User: What surface does the binder cover on this target, a bacterial nucleotidyltransferase?

Target: MSRLTNILAKLRAHEVELRERGVVHVAVFGSVVRSEHRADSDVDLFVDLTPKVADDFFAYAGIAADLEQIVGQEVDVARRDRLRAHVRPSAEAQAVYAF

Starting binder: MKKKKSPGSEEADETLEELKANAANYLAKLKERFPGGTREHYSAIFSALTDVQKVNLLRAGRKGYTDITPEEVDDLGRRAEEAYEYVIETYLN

Predicted complex (target, then binder):
Amino acid sequence: MSRLTNILAKLRAHEVELRERGVVHVAVFGSVVRSEHRADSDVDLFVDLTPKVADDFFAYAGIAADLEQIVGQEVDVARRDRLRAHVRPSAEAQAVYAF
Amino acid sequence: MKKKKSPGSEEADETLEELKANAANYLAKLKERFPGGTREHYSAIFSALTDVQKVNLLRAGRKGYTDITPEEVDDLGRRAEEAYEYVIETYLN
């Protein structure tokens, strides 16, 4: 099972819980998707969050912590809507959504 | 100098009053989930959350995914700490 497939399976297994916390979508992008990662590289995730959660420092922090625990590896969580304009199209194009 | 930021959702610009409101909401959820928690337990959780968010924001900025700067993250983290300390002092006995 690839590293990507394993990460997606873990995220999907927690879809109901994550949605209840305000996660609308979560996707893997970056080196893990391109198979350019090292065993110790961080997992790049981007998320779509409900507006209330997205603008809440502590709620967002809790979601990031939960995602790291679910994946079982270090994760870097970015909001899709905060990606720089020239970064977002590439990230979205390569992304593989868990949900 | 300053680049255009998301006008309606500027994490670096979250005010102390907004942070207090958010900390109060989060504390209410923690008390529901962990009703036997002490002041020290809730403080440790908020401290850990603040560290997680700071690291996450710094990494996104360092990787060039977002525009946030280390100075903005530090300022936000200090305001977040002030906010949750106020909330814990105000709403716990």

Model: It covers a hydrophobic helical patch around target Phe57, Phe58, Tyr60 and Ala61, neighbouring strands bearing Asp44 and Asp76, and the stretch from Arg82 to Val87. All structures and binding changes here are computed predictions, not observations.

User: What does the binder swap p.Thr66Ile do?

Model: Predicted affinity rises, and this becomes the working design. In a binder loop, Thr66 rests against target Arg82 and hydrogen-bonds to Arg84 through its backbone. Ile66 only grazes both, while binder Arg59 loses its salt bridge to target Asp42. Isoleucine could suit the nonpolar stem of an arginine, but these contacts don't explain the gain.

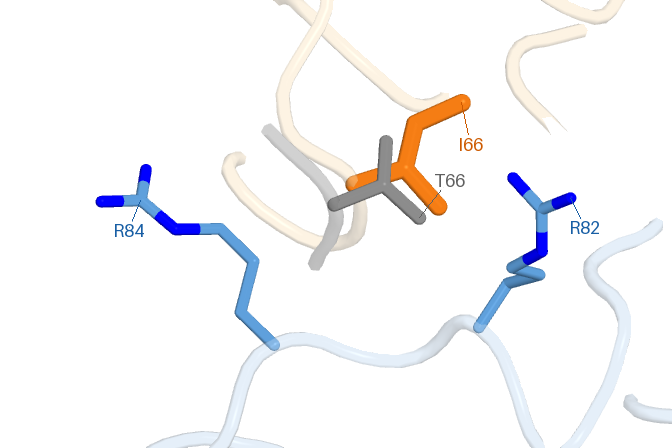
The p.Thr66Ile site with target Arg82 and Arg84, showing the old side chain in gray, the new in orange and target residues in blue. In every panel, a dashed line is a polar contact in that particular model; the description keeps to bonds found in a majority of the models.

User: What about p.Asn22Lys, in the second helix?

Model: Predicted binding is weaker, so Asn22 stays. The asparagine lies against target Asp56 and Phe58. Lysine keeps the Asp56 contact and hydrogen-bonds to the Asp55 backbone, but leaves Phe58. A positive charge looks attractive beside these aspartates, yet no salt bridge forms.

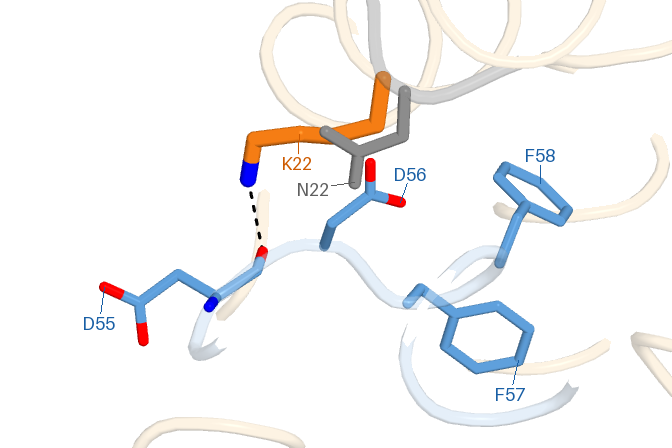
The p.Asn22Lys swap beside target Asp55 through Phe58.

User: And p.Lys2Arg/p.Lys3Gln?

Model: Predicted affinity is essentially unchanged, and the pair is dropped. Both positions sit in the binder's N-terminal tail, with no lasting hold on the target before or after.

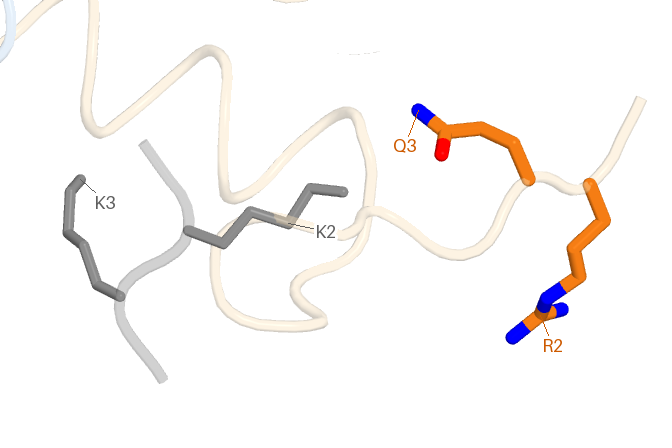
The p.Lys2Arg/p.Lys3Gln sites, with the old binder overlaid on the new pose and no target residue near enough to draw.

User: What happens with p.Gln53Gly, in the third helix?

Model: It is predicted to boost binding and joins the working design. Gln53 hydrogen-bonds to the target's Phe57 backbone and presses against Phe57, Tyr60 and Ala61, which glycine hardly reaches. However, binder Asn56 now meets Tyr60, and binder Leu57 meets both aromatic rings. Glycine usually costs helix stability, but here removing a side chain may let its neighbours settle closer.

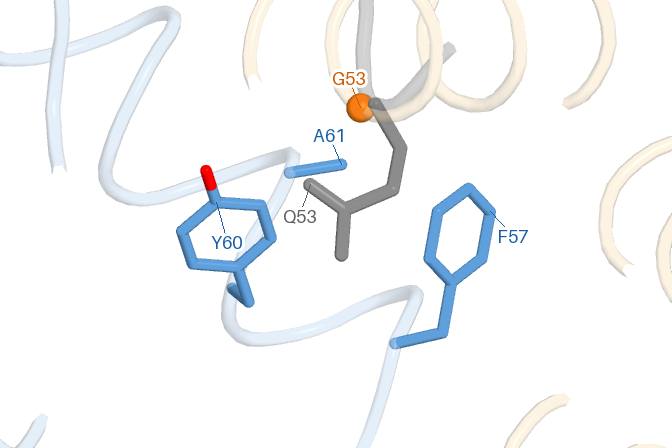
The p.Gln53Gly swap with target Phe57, Tyr60 and Ala61.

User: How does p.Asn22Glu fare?

Model: Predicted binding holds level, so the swap is set aside. Like asparagine, glutamate touches target Asp56. It adds a hydrogen bond to the Phe57 backbone but brings negative charge near Asp56, and these effects may cancel.

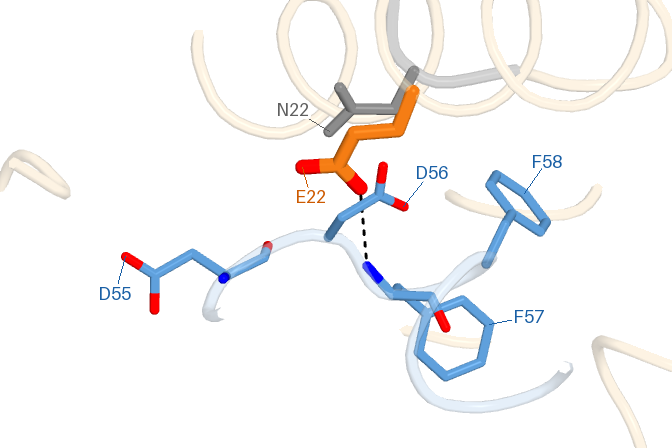
The p.Asn22Glu swap beside target Asp55 through Phe58.

User: What does p.Asp51Glu do in the next round?

Model: It makes no real difference to predicted affinity and is not kept. Neither acid at this third-helix position engages the target, although elsewhere binder Asp67 comes to rest against target Arg84.

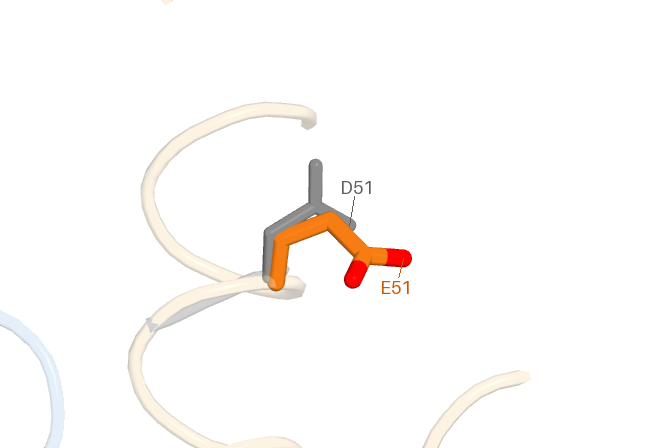
The p.Asp51Glu site, with no target residue within drawing range.

User: And p.Ile66Ala?

Model: Predicted affinity falls sharply, so Ile66 stays. In the working design as now modelled, it lies against target Arg82, with a backbone hydrogen bond to Arg84. Alanine scarcely contacts either, the binder shifts, and its Leu57 loses target Phe57 and Tyr60. Since isoleucine also beats threonine, nonpolar bulk here probably helps seat the binder.

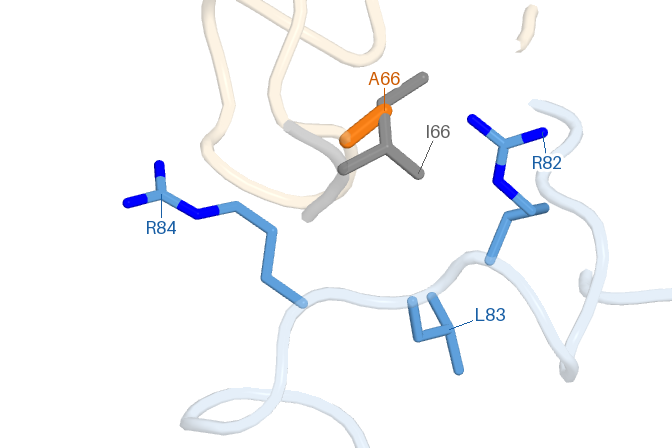
The p.Ile66Ala swap with target Arg82, Leu83 and Arg84.

User: What comes of p.Leu49Ser/p.Gly64Trp?

Model: The variant is far less likely to bind, by the model, and is discarded. Binder Leu49, in the third helix, covers target Phe58 and Ala61, while loop residue Gly64 skims Arg84 and Val87. The variant has no reliable placement, so its contacts are unknown. Serine may strip away hydrophobic contact, or tryptophan may crowd the loop, but this round cannot separate them.

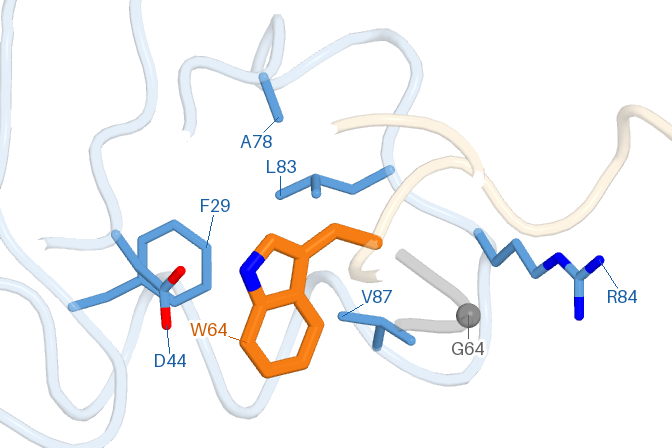
The p.Gly64Trp swap, overlaid on the earlier design's pose, with target Phe29, Asp44, Ala78, Leu83, Arg84 and Val87.

User: How about p.Gly61Ala?

Model: Predicted binding stays about the same, and Gly61 remains. Alanine generally suits a helix better, but neither residue makes a persistent target contact from this spot on the third helix.

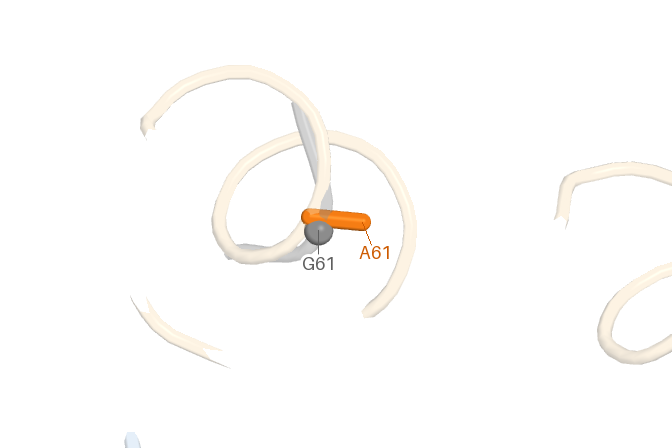
The p.Gly61Ala site, with no target residue close enough to show.

User: What does p.Glu14Lys/p.Asn22Glu do?

Model: The pair is predicted to destabilize the complex and is left out. Binder Glu14, in a loop near target Asp56, hydrogen-bonds to the Phe57 backbone, whereas lysine bonds to the Asp55 backbone. Glu22 touches Asp56 and Phe58 and bonds to the Phe57 backbone. Binder Thr50 and Leu57 both lose Phe57, despite new contacts elsewhere. Because p.Asn22Glu alone is neutral, Lys14 is the likelier cause.

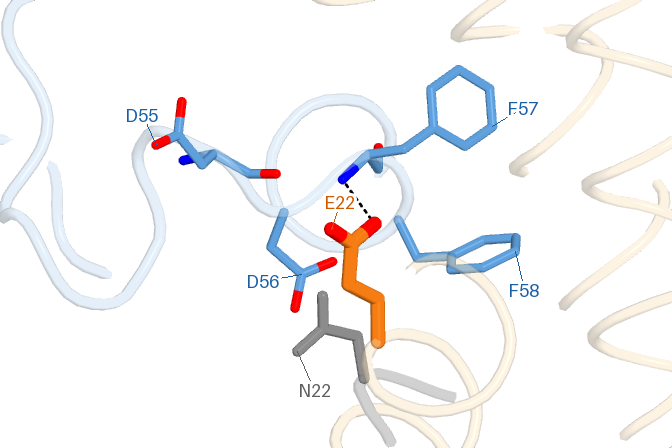
The p.Asn22Glu half of the pair, beside target Asp55 through Phe58.

User: And p.Phe46Leu, in the third helix?

Model: Predicted affinity hardly moves, and Phe46 is retained. Its ring touches target Phe58, a contact leucine does not maintain. Binder Ala23, Tyr26 and Tyr84 also surround Phe58, which may make this ring dispensable.

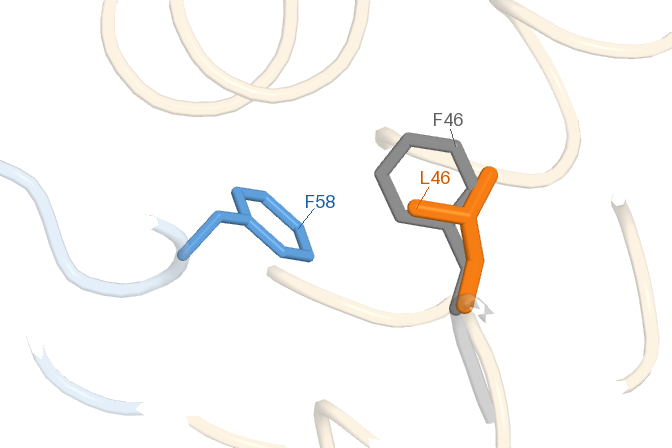
The p.Phe46Leu swap with target Phe58.

User: What about p.Arg59Tyr?

Model: Binding is predicted to be much the same, so Arg59 stays. From the third helix it forms salt bridges with target Glu74 and Asp76, while tyrosine only brushes Asp42 and Asp76. Those bridges apparently add little, perhaps because water competes for the charges.

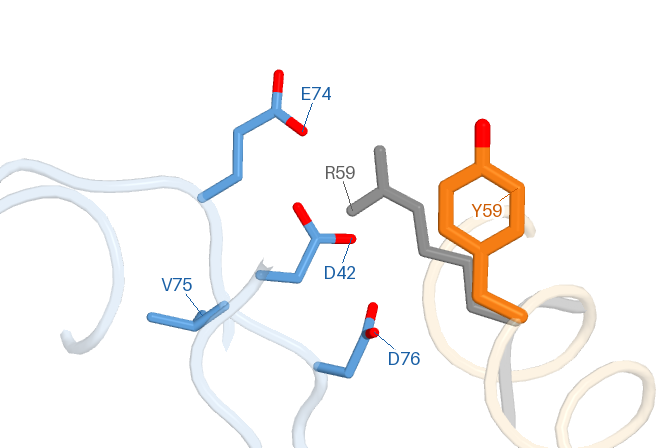
The p.Arg59Tyr swap with target Asp42, Glu74, Val75 and Asp76.

User: How does p.Gly8Asp/p.Glu14Gln turn out?

Model: There is no clear change in predicted binding, and neither swap is adopted. Loop position 8 stays off the target either way. Gln14 gives up the hydrogen bond to the target's Phe57 backbone but also removes a negative charge near Asp56. This suggests the earlier setback comes from adding lysine more than from losing glutamate.

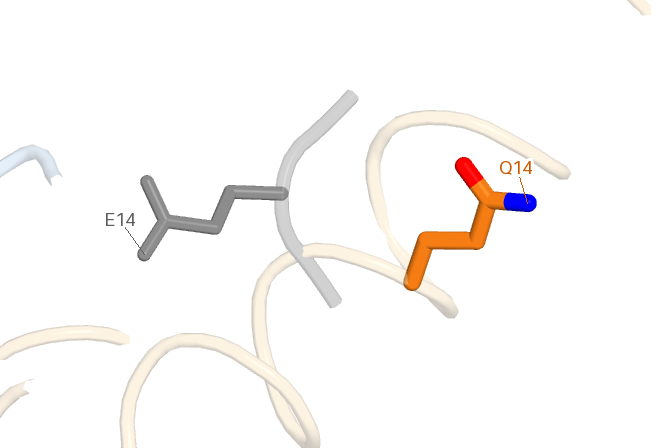
The p.Glu14Gln site, with the old binder overlaid on the new pose and no target residue near enough to draw.

User: What happens with p.Asn22Glu/p.Ala60Leu?

Model: Predicted binding is stronger, and both swaps enter the working design. Glu22 again sits by target Asp56 and bonds to the Phe57 backbone. On the third helix, Ala60 makes no lasting contact, but leucine reaches the target strand at Asp76, Val77 and Ala78. Meanwhile, binder Leu57 loses target Phe57 and Tyr60, and binder Asn56 no longer leans on Tyr60. With Glu22 neutral on its own, the gain probably comes from leucine filling space against the strand.

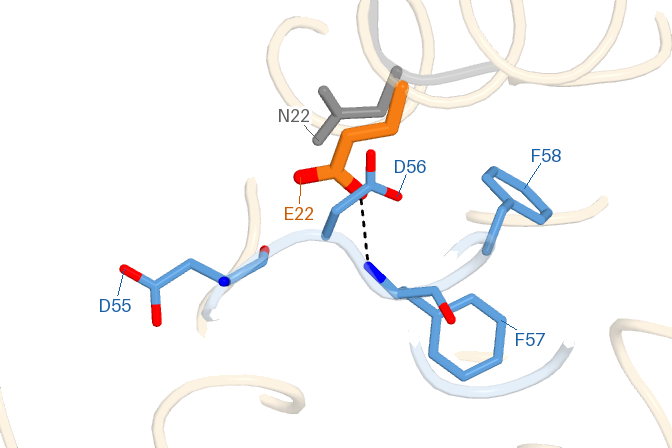
The p.Asn22Glu part of the pair, with target Asp55 through Phe58.

User: And p.Glu11Asp, in the first helix?

Model: Predicted affinity is about even, so Glu11 remains. It forms a salt bridge with target Arg82, and aspartate pairs with both Arg79 and Arg82. Elsewhere, binder Glu14 loses its bond to the target's Phe57 backbone and Glu22 gains contact with Phe58. The added charge pairing brings no evident net benefit.

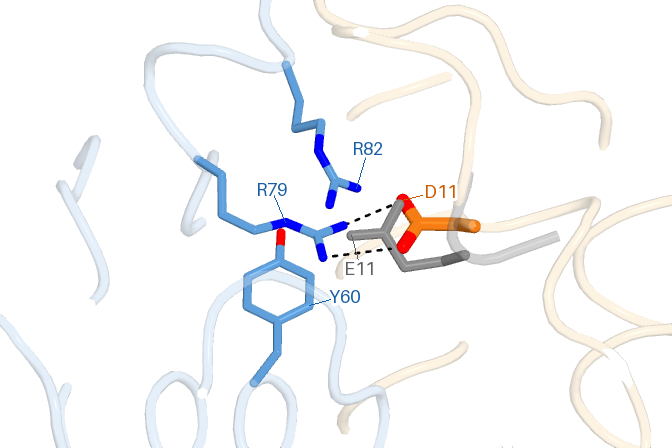
The p.Glu11Asp swap with target Tyr60, Arg79 and Arg82.

User: What does p.Glu22Asp do?

Model: It leaves predicted binding roughly where it is and is not taken up. The shorter acid stays against target Asp56, trading the Phe57 backbone bond for contact with Phe58. That bond seems optional.

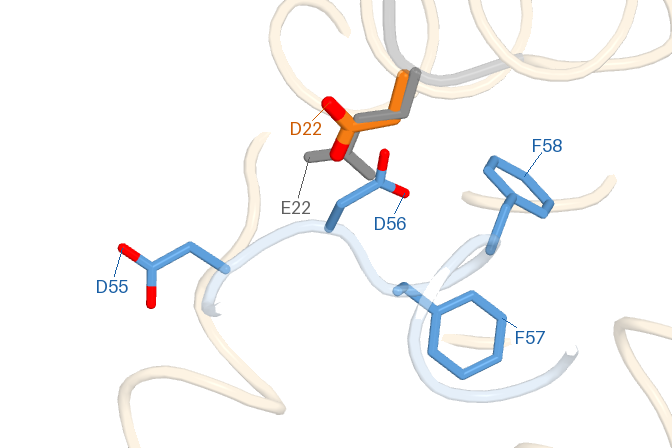
The p.Glu22Asp swap beside target Asp55 through Phe58.

User: How about p.Glu10Asn/p.Glu22Asn?

Model: The model predicts no appreciable change in affinity, so the working design stands. In the first helix, either residue at position 10 only grazes target Arg82. Asn22 keeps the Asp56 contact, shedding both the charge repulsion and the Phe57 backbone bond. This supports Leu60 as the useful half of the earlier pair.

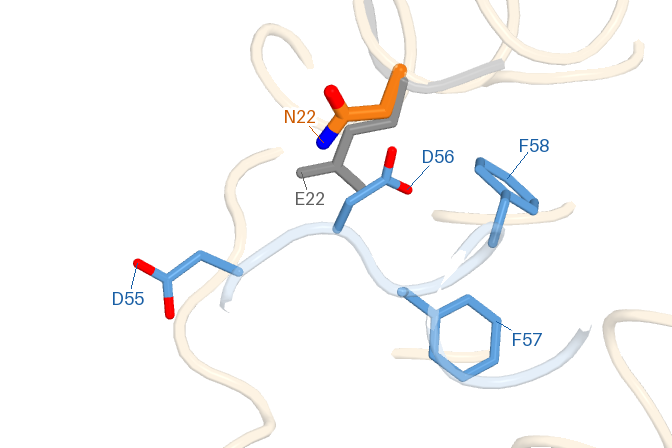
The p.Glu22Asn swap beside target Asp55 through Phe58.

User: Which design comes out best overall?

Model: The one carrying p.Asn22Glu/p.Gln53Gly/p.Ala60Leu/p.Thr66Ile. Its predicted binding is far stronger than the starting binder's, and its interface is modelled with confidence.

Final binder: MKKKKSPGSEEADETLEELKAEAANYLAKLKERFPGGTREHYSAIFSALTDVGKVNLLRLGRKGYIDITPEEVDDLGRRAEEAYEYVIETYLN

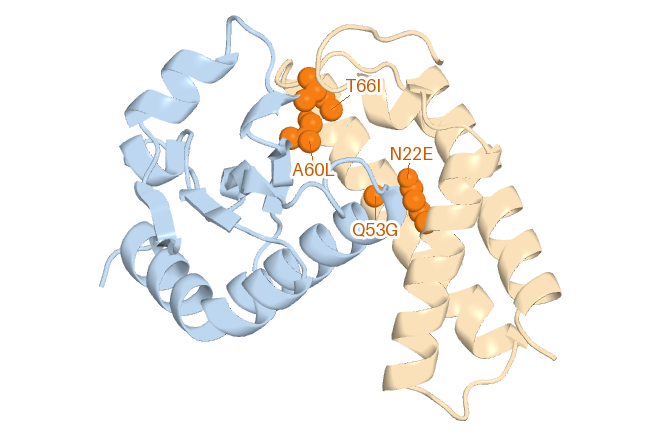
The whole final complex, with the target pale blue, the binder pale orange and side chains that differ from the start as orange spheres.

User: So what does this target want from a binder?

Model: The predictions favor hydrophobic cover for target Phe57 and Phe58, supplied by binder Leu19, Ala23, Tyr26, Leu49, Thr50, Leu76, Ala80 and Tyr84. Along the strands, binder Asn56 hydrogen-bonds to the target's Val77 backbone, Lys63 pairs with Asp44 and Asp76, and Tyr65 meets Phe29 and Asp44. Most of these positions are untested, so their individual importance is uncertain.

The clearest predicted preferences concern shape: glycine over glutamine at binder position 53, probably leucine at 60 to reach the strand, and isoleucine at 66, although Ile66 has no firm target contact in the final model. Charge pairing seems less decisive, since losing salt bridges at 59 or adding one at 11 changes little, and position 22 accepts asparagine, glutamate or aspartate.

The predictions argue against alanine at 66, serine at 49 combined with tryptophan at 64, and lysine at 22 or probably 14, however inviting the target's nearby aspartates look.